# A nanobody against a DUF1292 domain protein

The starting design was a nanobody (VHH) directed at a DUF1292 domain-containing protein from the Terrabacteria group. All structures and binding changes described here were computed, and none was observed experimentally.

Target sequence: MSRISIKNMDGTMEEVDLVNAFKINELNKRFVILSKGESAGEGMSKIYVSEFIENEPGVYSLVGIKDDQIWQRVKEAMKQIVES

Starting nanobody: QVQLVESGGGSVQAGGSLRLSCAASGYTSGIEYMAWFRQAPGKGDERVAVISRSDGSTNYADSVKGRFTISQDNAKNTVYLQMNSLKPEDTALYYCASVRFLSRGIFEFNWGQGTQVTVSS

Structure prediction before any mutation:
């Protein structure tokens, strides 16, 4: 599990765990799957997925998922991509 | 928030059958997928089966395809794993997981404590 830096919209930097990355070919878009190490209580974890821009090696900006059609495709991809 | 409780594990001879159950309780709205995973001693987790709550579609690991069937009873917030033609290689801790969509780009992954399945030759 790699740690990477996210540059937030307000200019602040945040270190997160890179869980995975994937591309949806029909959209020609790449996405990161992140974990922020948030306390989840017993048996829970929050996972963040976003389109991203690499500003420099190891430093990324998250674009988000702003289109409902893209979001539906991401949800379908999650069924097939989920790894423990 | 979401609690998952597995049951139905036990010991069985090769060729036998078991049926696992996973009951979800608590804040269950928004759960889109339920899945069974297994962890054999000294090995990583393997996703065994997944089912979509919305359309009932399923997916199986190649190692169990044709032998295991995932099903759901949405009225009871419960999923099942029917395991037939069991092999010693199926021996593992089986645990249930859920994927809940919180908002765009944010998922909640929950898992239970698991139920042991032991298949003797």
């Amino acid at each position: 599990m790699s740690r990477i830096s996210i540059k937030n919209m307000d200019g602040t930097m945040e270190e997160v765990d890179l869980v995975n990355a994937f591309k949806i070919n029909e959209l020609n878009k790449r996405f990161v799957i992140l974990s922020k190490g948030e306390s989840a209580g017993e048996g829970m974890s929050k996972i963040y997925v976003s389109e991203f821009i690499e500003n420099e090696p190891g430093v990324y900006s998250l674009v988000g998922i702003k289109d409902d059609q893209i979001w539906q495709r991401v949800k379908e991809a999650m069924k097939q991509i989920v790894e423990s | 928030q979401v609690q998952l409780v597995e049951s139905g594990g036990g010991s069985v001879q090769a060729g036998g059958s078991l049926r696992l159950s996973c009951a979800a309780s608590g804040y269950t709205s928004g759960i889109e997928y339920m899945a069974w995973f297994r962890q054999a001693p000294g090995k990583g987790d393997e996703r065994v089966a997944v089912i979509s709550r919305s359309d009932g579609s399923t997916n199986y690991a190649d190692s169990v395809k044709g032998r295991f069937t995932i099903s759901q009873d949405n009225a009871k917030n419960t999923v099942y794993l029917q395991m037939n033609s069991l092999k010693p290689e199926d021996t593992a801790l089986y645990y249930c997981a859920s994927v809940r969509f919180l908002s765009r780009g944010i998922f909640e992954f929950n898992w239970g404590q698991g139920t042991q399945v032991t298949v003797s030759s």

Residues are numbered sequentially along each chain, without an antibody numbering scheme.

The nanobody's CDR3 ran alongside a target strand: binder G105, F107, F109 and framework W111 made backbone hydrogen bonds with target V49, I47, S45 and G43, respectively. Binder R104 reached the loop around target I65. Against the adjoining target helix, binder F101 lay on W71 and K75, while binder Y33, R47, V50 and S57 gathered around K79.

## 1. G105->F

Binder G105, in CDR3, paired through its backbone with target V49. The G105->F mutant had lower predicted affinity than the starting design and was set aside. It could not be placed reliably on the target, perhaps because the closely paired strands left no room for a ring.

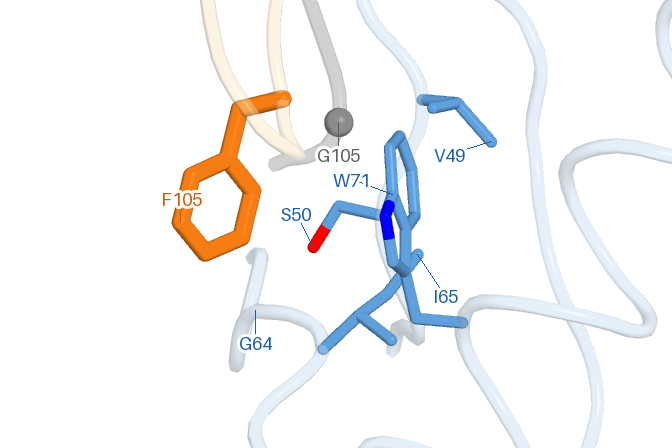
G105->F beside target V49, I65 and W71, with the old side chain in gray, the new one in orange and target residues in blue. These views use one predicted model apiece and draw its polar contacts as dashes; the text counts only contacts that most of the models share.

## 2. R104->I

Binder R104, in CDR3, formed a salt bridge with target D68, hydrogen-bonded to the backbone of I65 and K66, and lay against I65, D67 and W71. For the binder carrying R104->I, predicted association was disfavored relative to the starting design. No dependable binding mode emerged. Isoleucine has neither charge nor side-chain hydrogen-bond donors, which probably accounted for the loss.

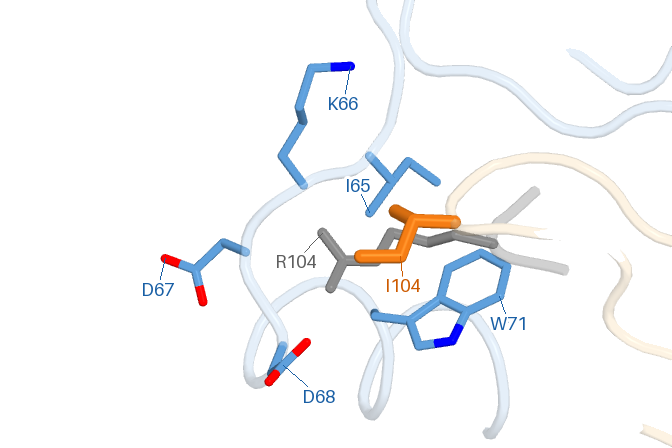
R104->I with target I65, K66, D67, D68 and W71.

## 3. F107->L

Binder F107, in CDR3, paired with the backbone of target I47 and rested its ring on V49, W71 and M78. With F107->L in place, the binder far outperformed the starting design in predicted binding and became the best design so far.

Leucine kept the backbone bond but not the ring's packing. Binder Y33 and R47 gave up backbone hydrogen bonds to target K75 and K79, and binder V50 left K79. Instead, Y33 packed against target V82, and R47 bonded to the backbone of V82 and S84. The smaller side chain may have let the nanobody settle differently against the helix.

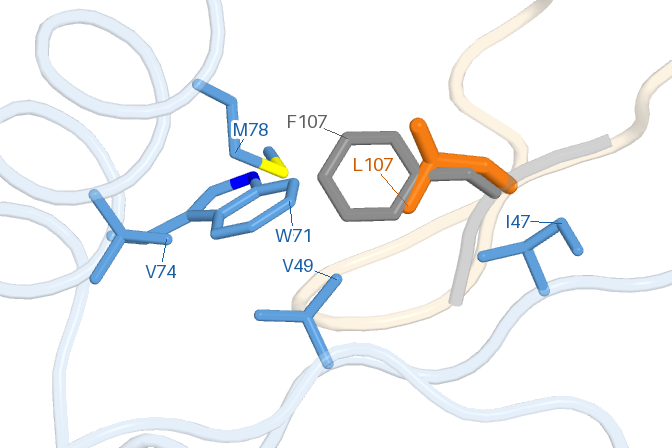
F107->L among target I47, V49, W71, V74 and M78.

## 4. S52->N

Binder S52, in CDR2, only grazed target K79 and E83. S52->N yielded a looser predicted binder than the best design so far. Asparagine hydrogen-bonded to E83, and binder Y33 and F101 gained helix contacts. However, binder D55 lost its salt bridge with K79, and binder S57 its hydrogen bonds to K79 and E83. The larger residue apparently unsettled its neighbors.

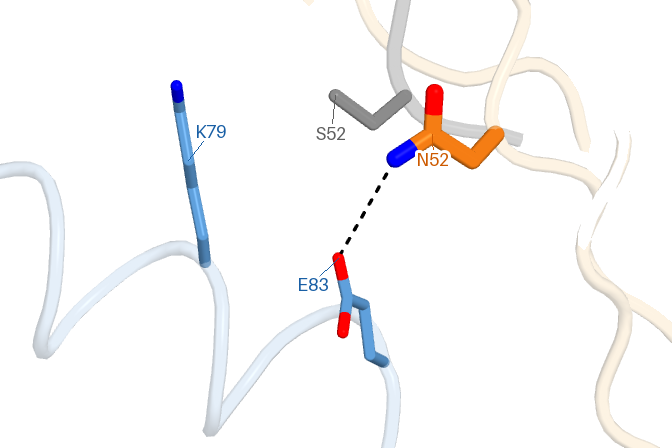
S52->N near target K79 and E83.

## 5. N59->K and R104->F

Binder N59, in CDR2, touched target E83 and hydrogen-bonded to its backbone, while binder R104 held the loop around target D68. Against the best design so far, predicted binding with N59->K and R104->F was far weaker. The mutant's placement was uncertain. Losing arginine's polar bonds was a plausible cause, but the effects of the substitutions could not be separated.

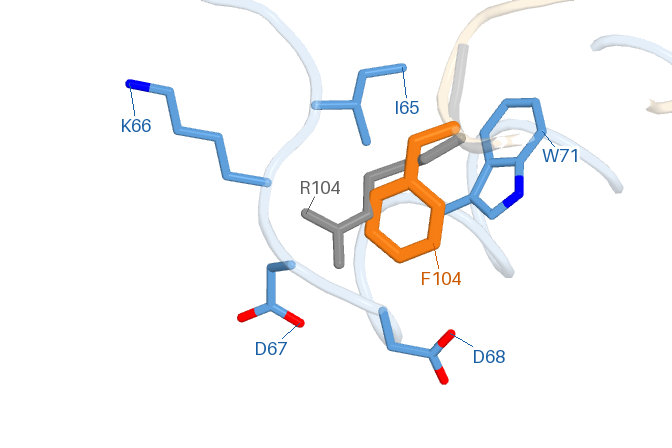
R104->F with target I65, K66, D67, D68 and W71.

## 6. R104->G

Binder R104 still bridged to target D68 and lay along I65, D67 and W71. R104->G likely lost to the best design so far, by a wide predicted margin, and left no trustworthy binding geometry. Glycine adds no bulk, so the failures at this position pointed to the absence of arginine's interactions more than to crowding.

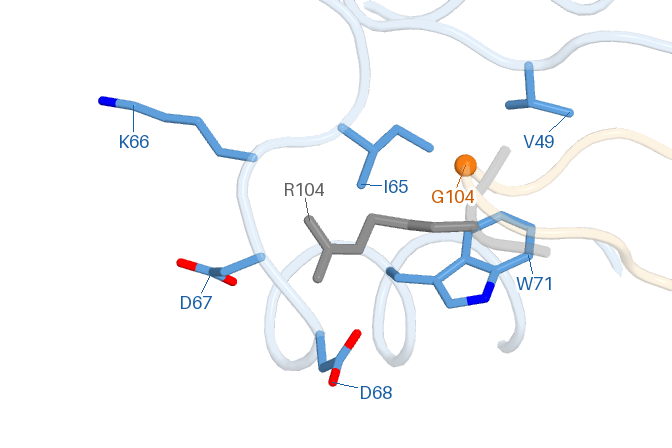
R104->G, laid onto the earlier design's pose, with target I65, K66, D67, D68 and W71.

## 7. G105->V

Binder G105 met target V49 through its backbone alone. The predicted affinity of the G105->V mutant was much lower than that of the best design so far, and no convincing complex was obtained. Valine ordinarily suits strands, so the result suggested a lack of space or a need for glycine's backbone freedom.

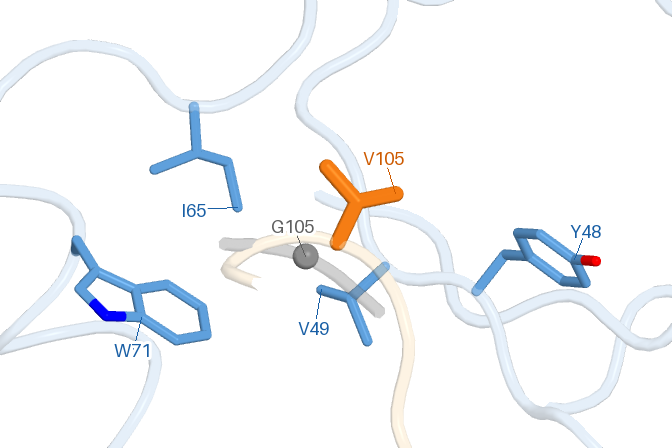
G105->V beside target Y48, V49, I65 and W71.

## 8. S52->R

Binder S52 sat at the edge of contact with target K79 and E83. With S52->R, modelled association was disfavored relative to the best design so far. Arginine formed a salt bridge with E83 but brought positive charge close to K79. The same D55 and S57 bonds disappeared as with asparagine, suggesting that both replacements were too large for this part of CDR2.

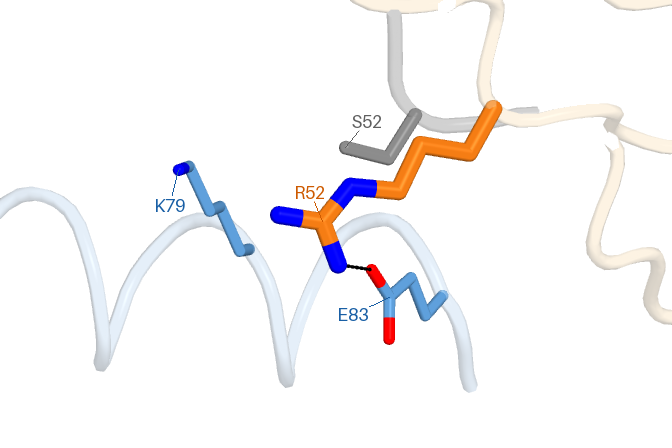
S52->R near target K79 and E83.

## 9. V99->L and S103->D

In CDR3, binder V99 had no persistent target contact, and binder S103 only brushed target W71. With V99->L and S103->D in place, the binder was predicted to outperform the best design so far, and both were carried forward. L99 just reached target V82, D103 remained marginal to W71, and binder Y33 gained packing on target E83. These small changes did not clearly explain the gain, and neither substitution could be credited alone.

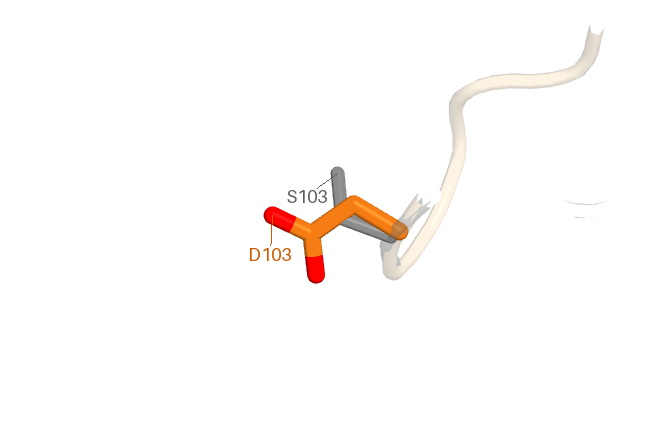
S103->D, with no target residue close enough to be drawn.

## 10. Y33->T and G105->L

Binder Y33, in CDR1, lay across target K79, V82 and E83, and binder G105 paired with target V49. Together, Y33->T and G105->L yielded a far looser predicted binder than the best design so far.

T33 touched and hydrogen-bonded to E83 but left K79 and V82. L105 kept the backbone bond and met target Y48. At K79, binder E32 and S54 replaced D55 and S57 as partners. Either substitution might have been responsible, although the earlier replacements of G105 made leucine suspect.

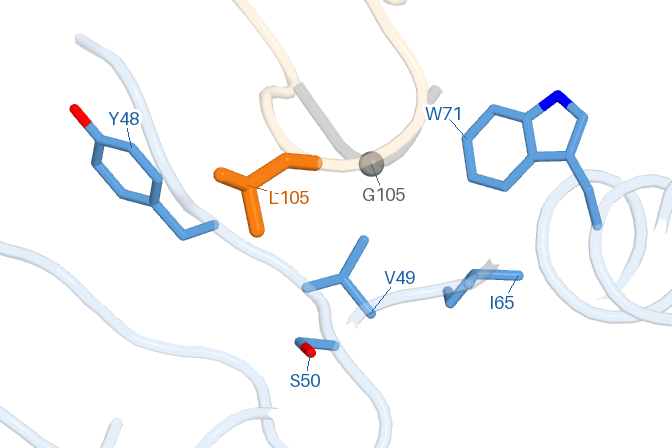
G105->L beside target Y48, V49, S50, I65 and W71.

## 11. Y33->P

The ring of binder Y33 covered target K79, V82 and E83. Y33->P was much weaker in computed binding than the best design so far. Proline still touched V82 and E83, but K79 lost its contacts with binder positions 33, 55 and 57. Extra packing by binder F101 on target W71, M78 and K79 did not compensate. Proline probably covered too little of the helix and may have distorted the binder's backbone.

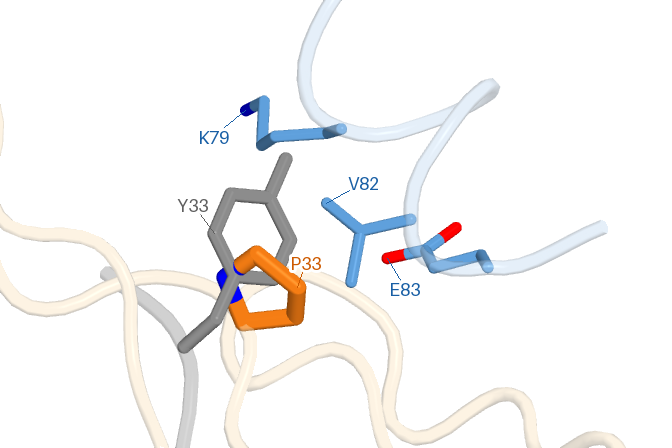
Y33->P facing target K79, V82 and E83.

## 12. D55->E

Binder D55, in CDR2, formed a salt bridge with target K79 while lying near the like-charged E83. D55->E likely tied with the best design so far on predicted binding and was not kept. Glutamate stayed near E83 but lost the bridge, which binder E32 took over. Binder S57 and N59 lost helix contacts while Y33 and F101 gained some, so the changes seemed to offset one another.

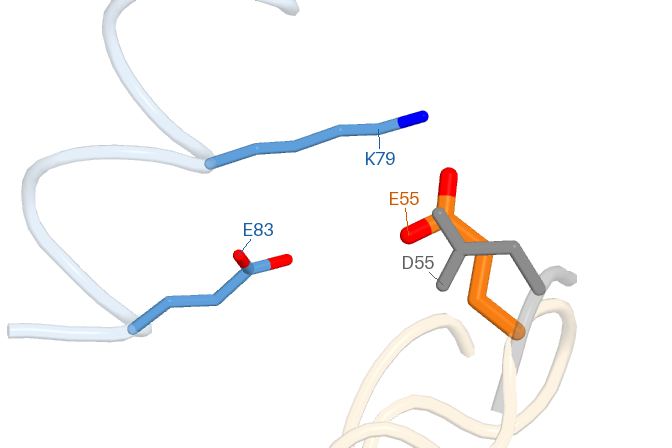
D55->E near target K79 and E83.

## 13. N110->Y

Binder N110, in CDR3, rested against target M44. The N110->Y mutant had a predicted affinity similar to that of the best design so far and was not adopted. Tyrosine also lay on M44, while binder F101 gained contact with target W71 and binder E108 with target K46. The larger ring appeared to be tolerated without adding much.

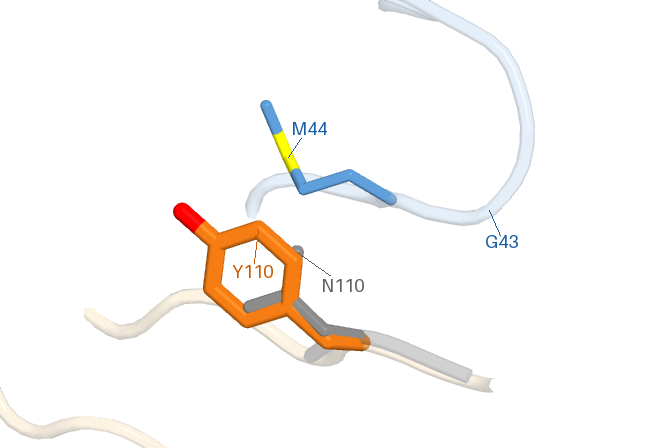
N110->Y beside target G43 and M44.

## 14. Y33->W

Binder Y33 still spanned target K79, V82 and E83. For the binder carrying Y33->W, predicted association was favored over the best design so far, and the substitution was retained.

Tryptophan preserved that packing and added a hydrogen bond to E83. Binder F101 gained packing on target W71, and binder W111 on target A40, although binder S57 lost its bonds to K79 and E83, and binder N59 its packing on E83. The indole probably suited the helix by combining a broad face with a hydrogen-bond donor.

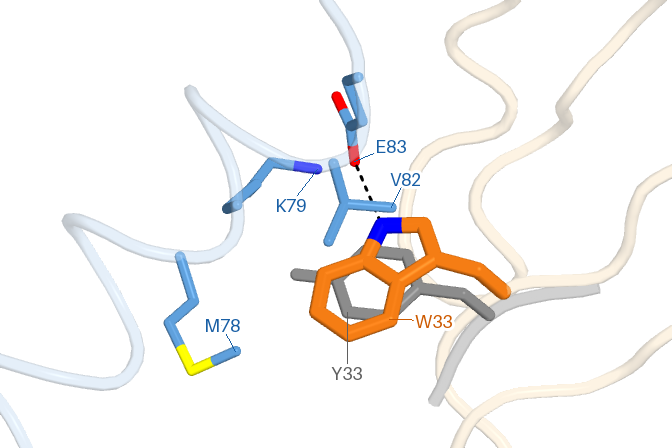
Y33->W facing target M78, K79, V82 and E83.

## 15. D103->E

Binder D103, in CDR3, made only glancing contact with target W71. With D103->E in place, the binder matched the best design so far in predicted binding, and aspartate stayed. Glutamate was equally peripheral, presumably because its extra length brought no partner within reach.

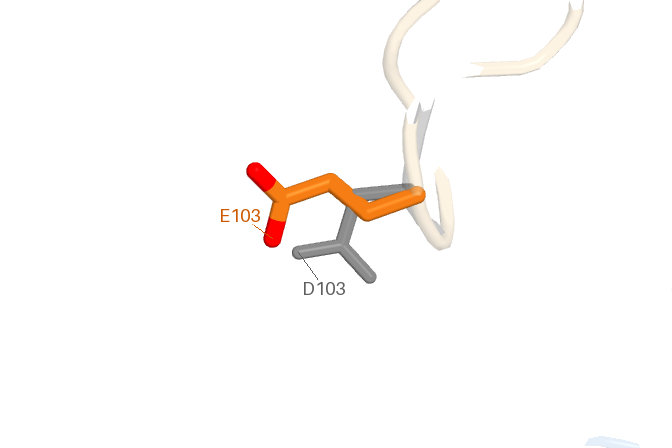
D103->E, with no target residue near enough to be shown.

## 16. G105->I

Binder G105 remained hydrogen-bonded to the backbone of target V49. G105->I yielded a much looser predicted binder than the best design so far. The backbone bond survived, binder S57 regained its helix bonds, and binder L99 packed against target V82. However, neighboring R104 lost its hydrogen bond to target I65 and its packing on I65 and D67. A side chain at 105 seemingly disturbed the fit of this stretch of CDR3, consistent with the other replacements.

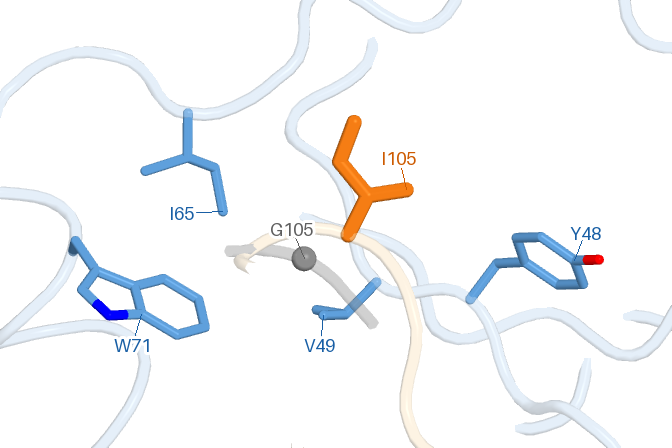
G105->I beside target Y48, V49, I65 and W71.

## 17. L102->I

Binder L102, in CDR3, by now scarcely met target K46. L102->I was equivalent in computed binding to the best design so far and was not kept. Isoleucine made the same faint contact, so the branching of this side chain probably mattered little.

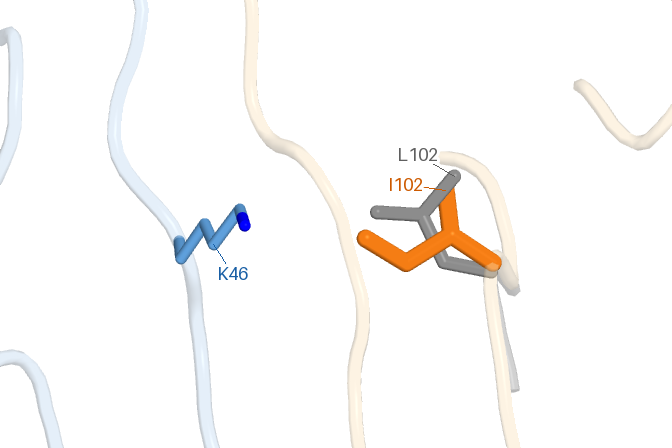
L102->I near target K46.

## What this target wants from a binder

The best design overall, from mutant 14, carried Y33->W, V99->L, S103->D and F107->L. Its predicted binding was far stronger than that of the starting design, and its interface was modelled with confidence.

Final nanobody: QVQLVESGGGSVQAGGSLRLSCAASGYTSGIEWMAWFRQAPGKGDERVAVISRSDGSTNYADSVKGRFTISQDNAKNTVYLQMNSLKPEDTALYYCASLRFLDRGILEFNWGQGTQVTVSS

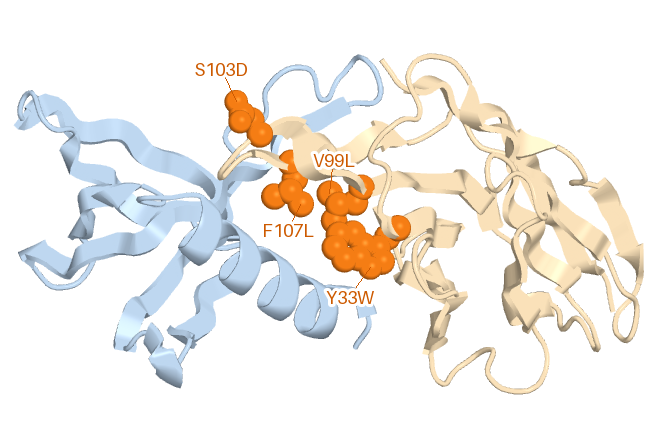
The whole final complex, with the target in pale blue, the binder in pale orange and side chains that differ from the start as orange spheres.

The predictions favored a binder that paired its backbone with target G43 to V49, through positions 105, 107, 109 and 111. They favored glycine at 105 and arginine at 104, which engaged target D68 and the backbone of I65 and K66. At 107 they preferred leucine to phenylalanine, and in the final design it packed against target I47 and M78.

On the target helix, they favored a broad aromatic residue at binder position 33, best of all tryptophan, covering K79 and V82 and bonding to E83. Binder R47, D55, N59 and F101 completed that face. Binder L99 and D103 were supported only as a pair, while positions 55, 102, 103 and 110 tolerated the alternatives tried without gain.

The changes to avoid, by these predictions, were adding a side chain at 105, removing the arginine at 104, enlarging S52 and placing proline at 33.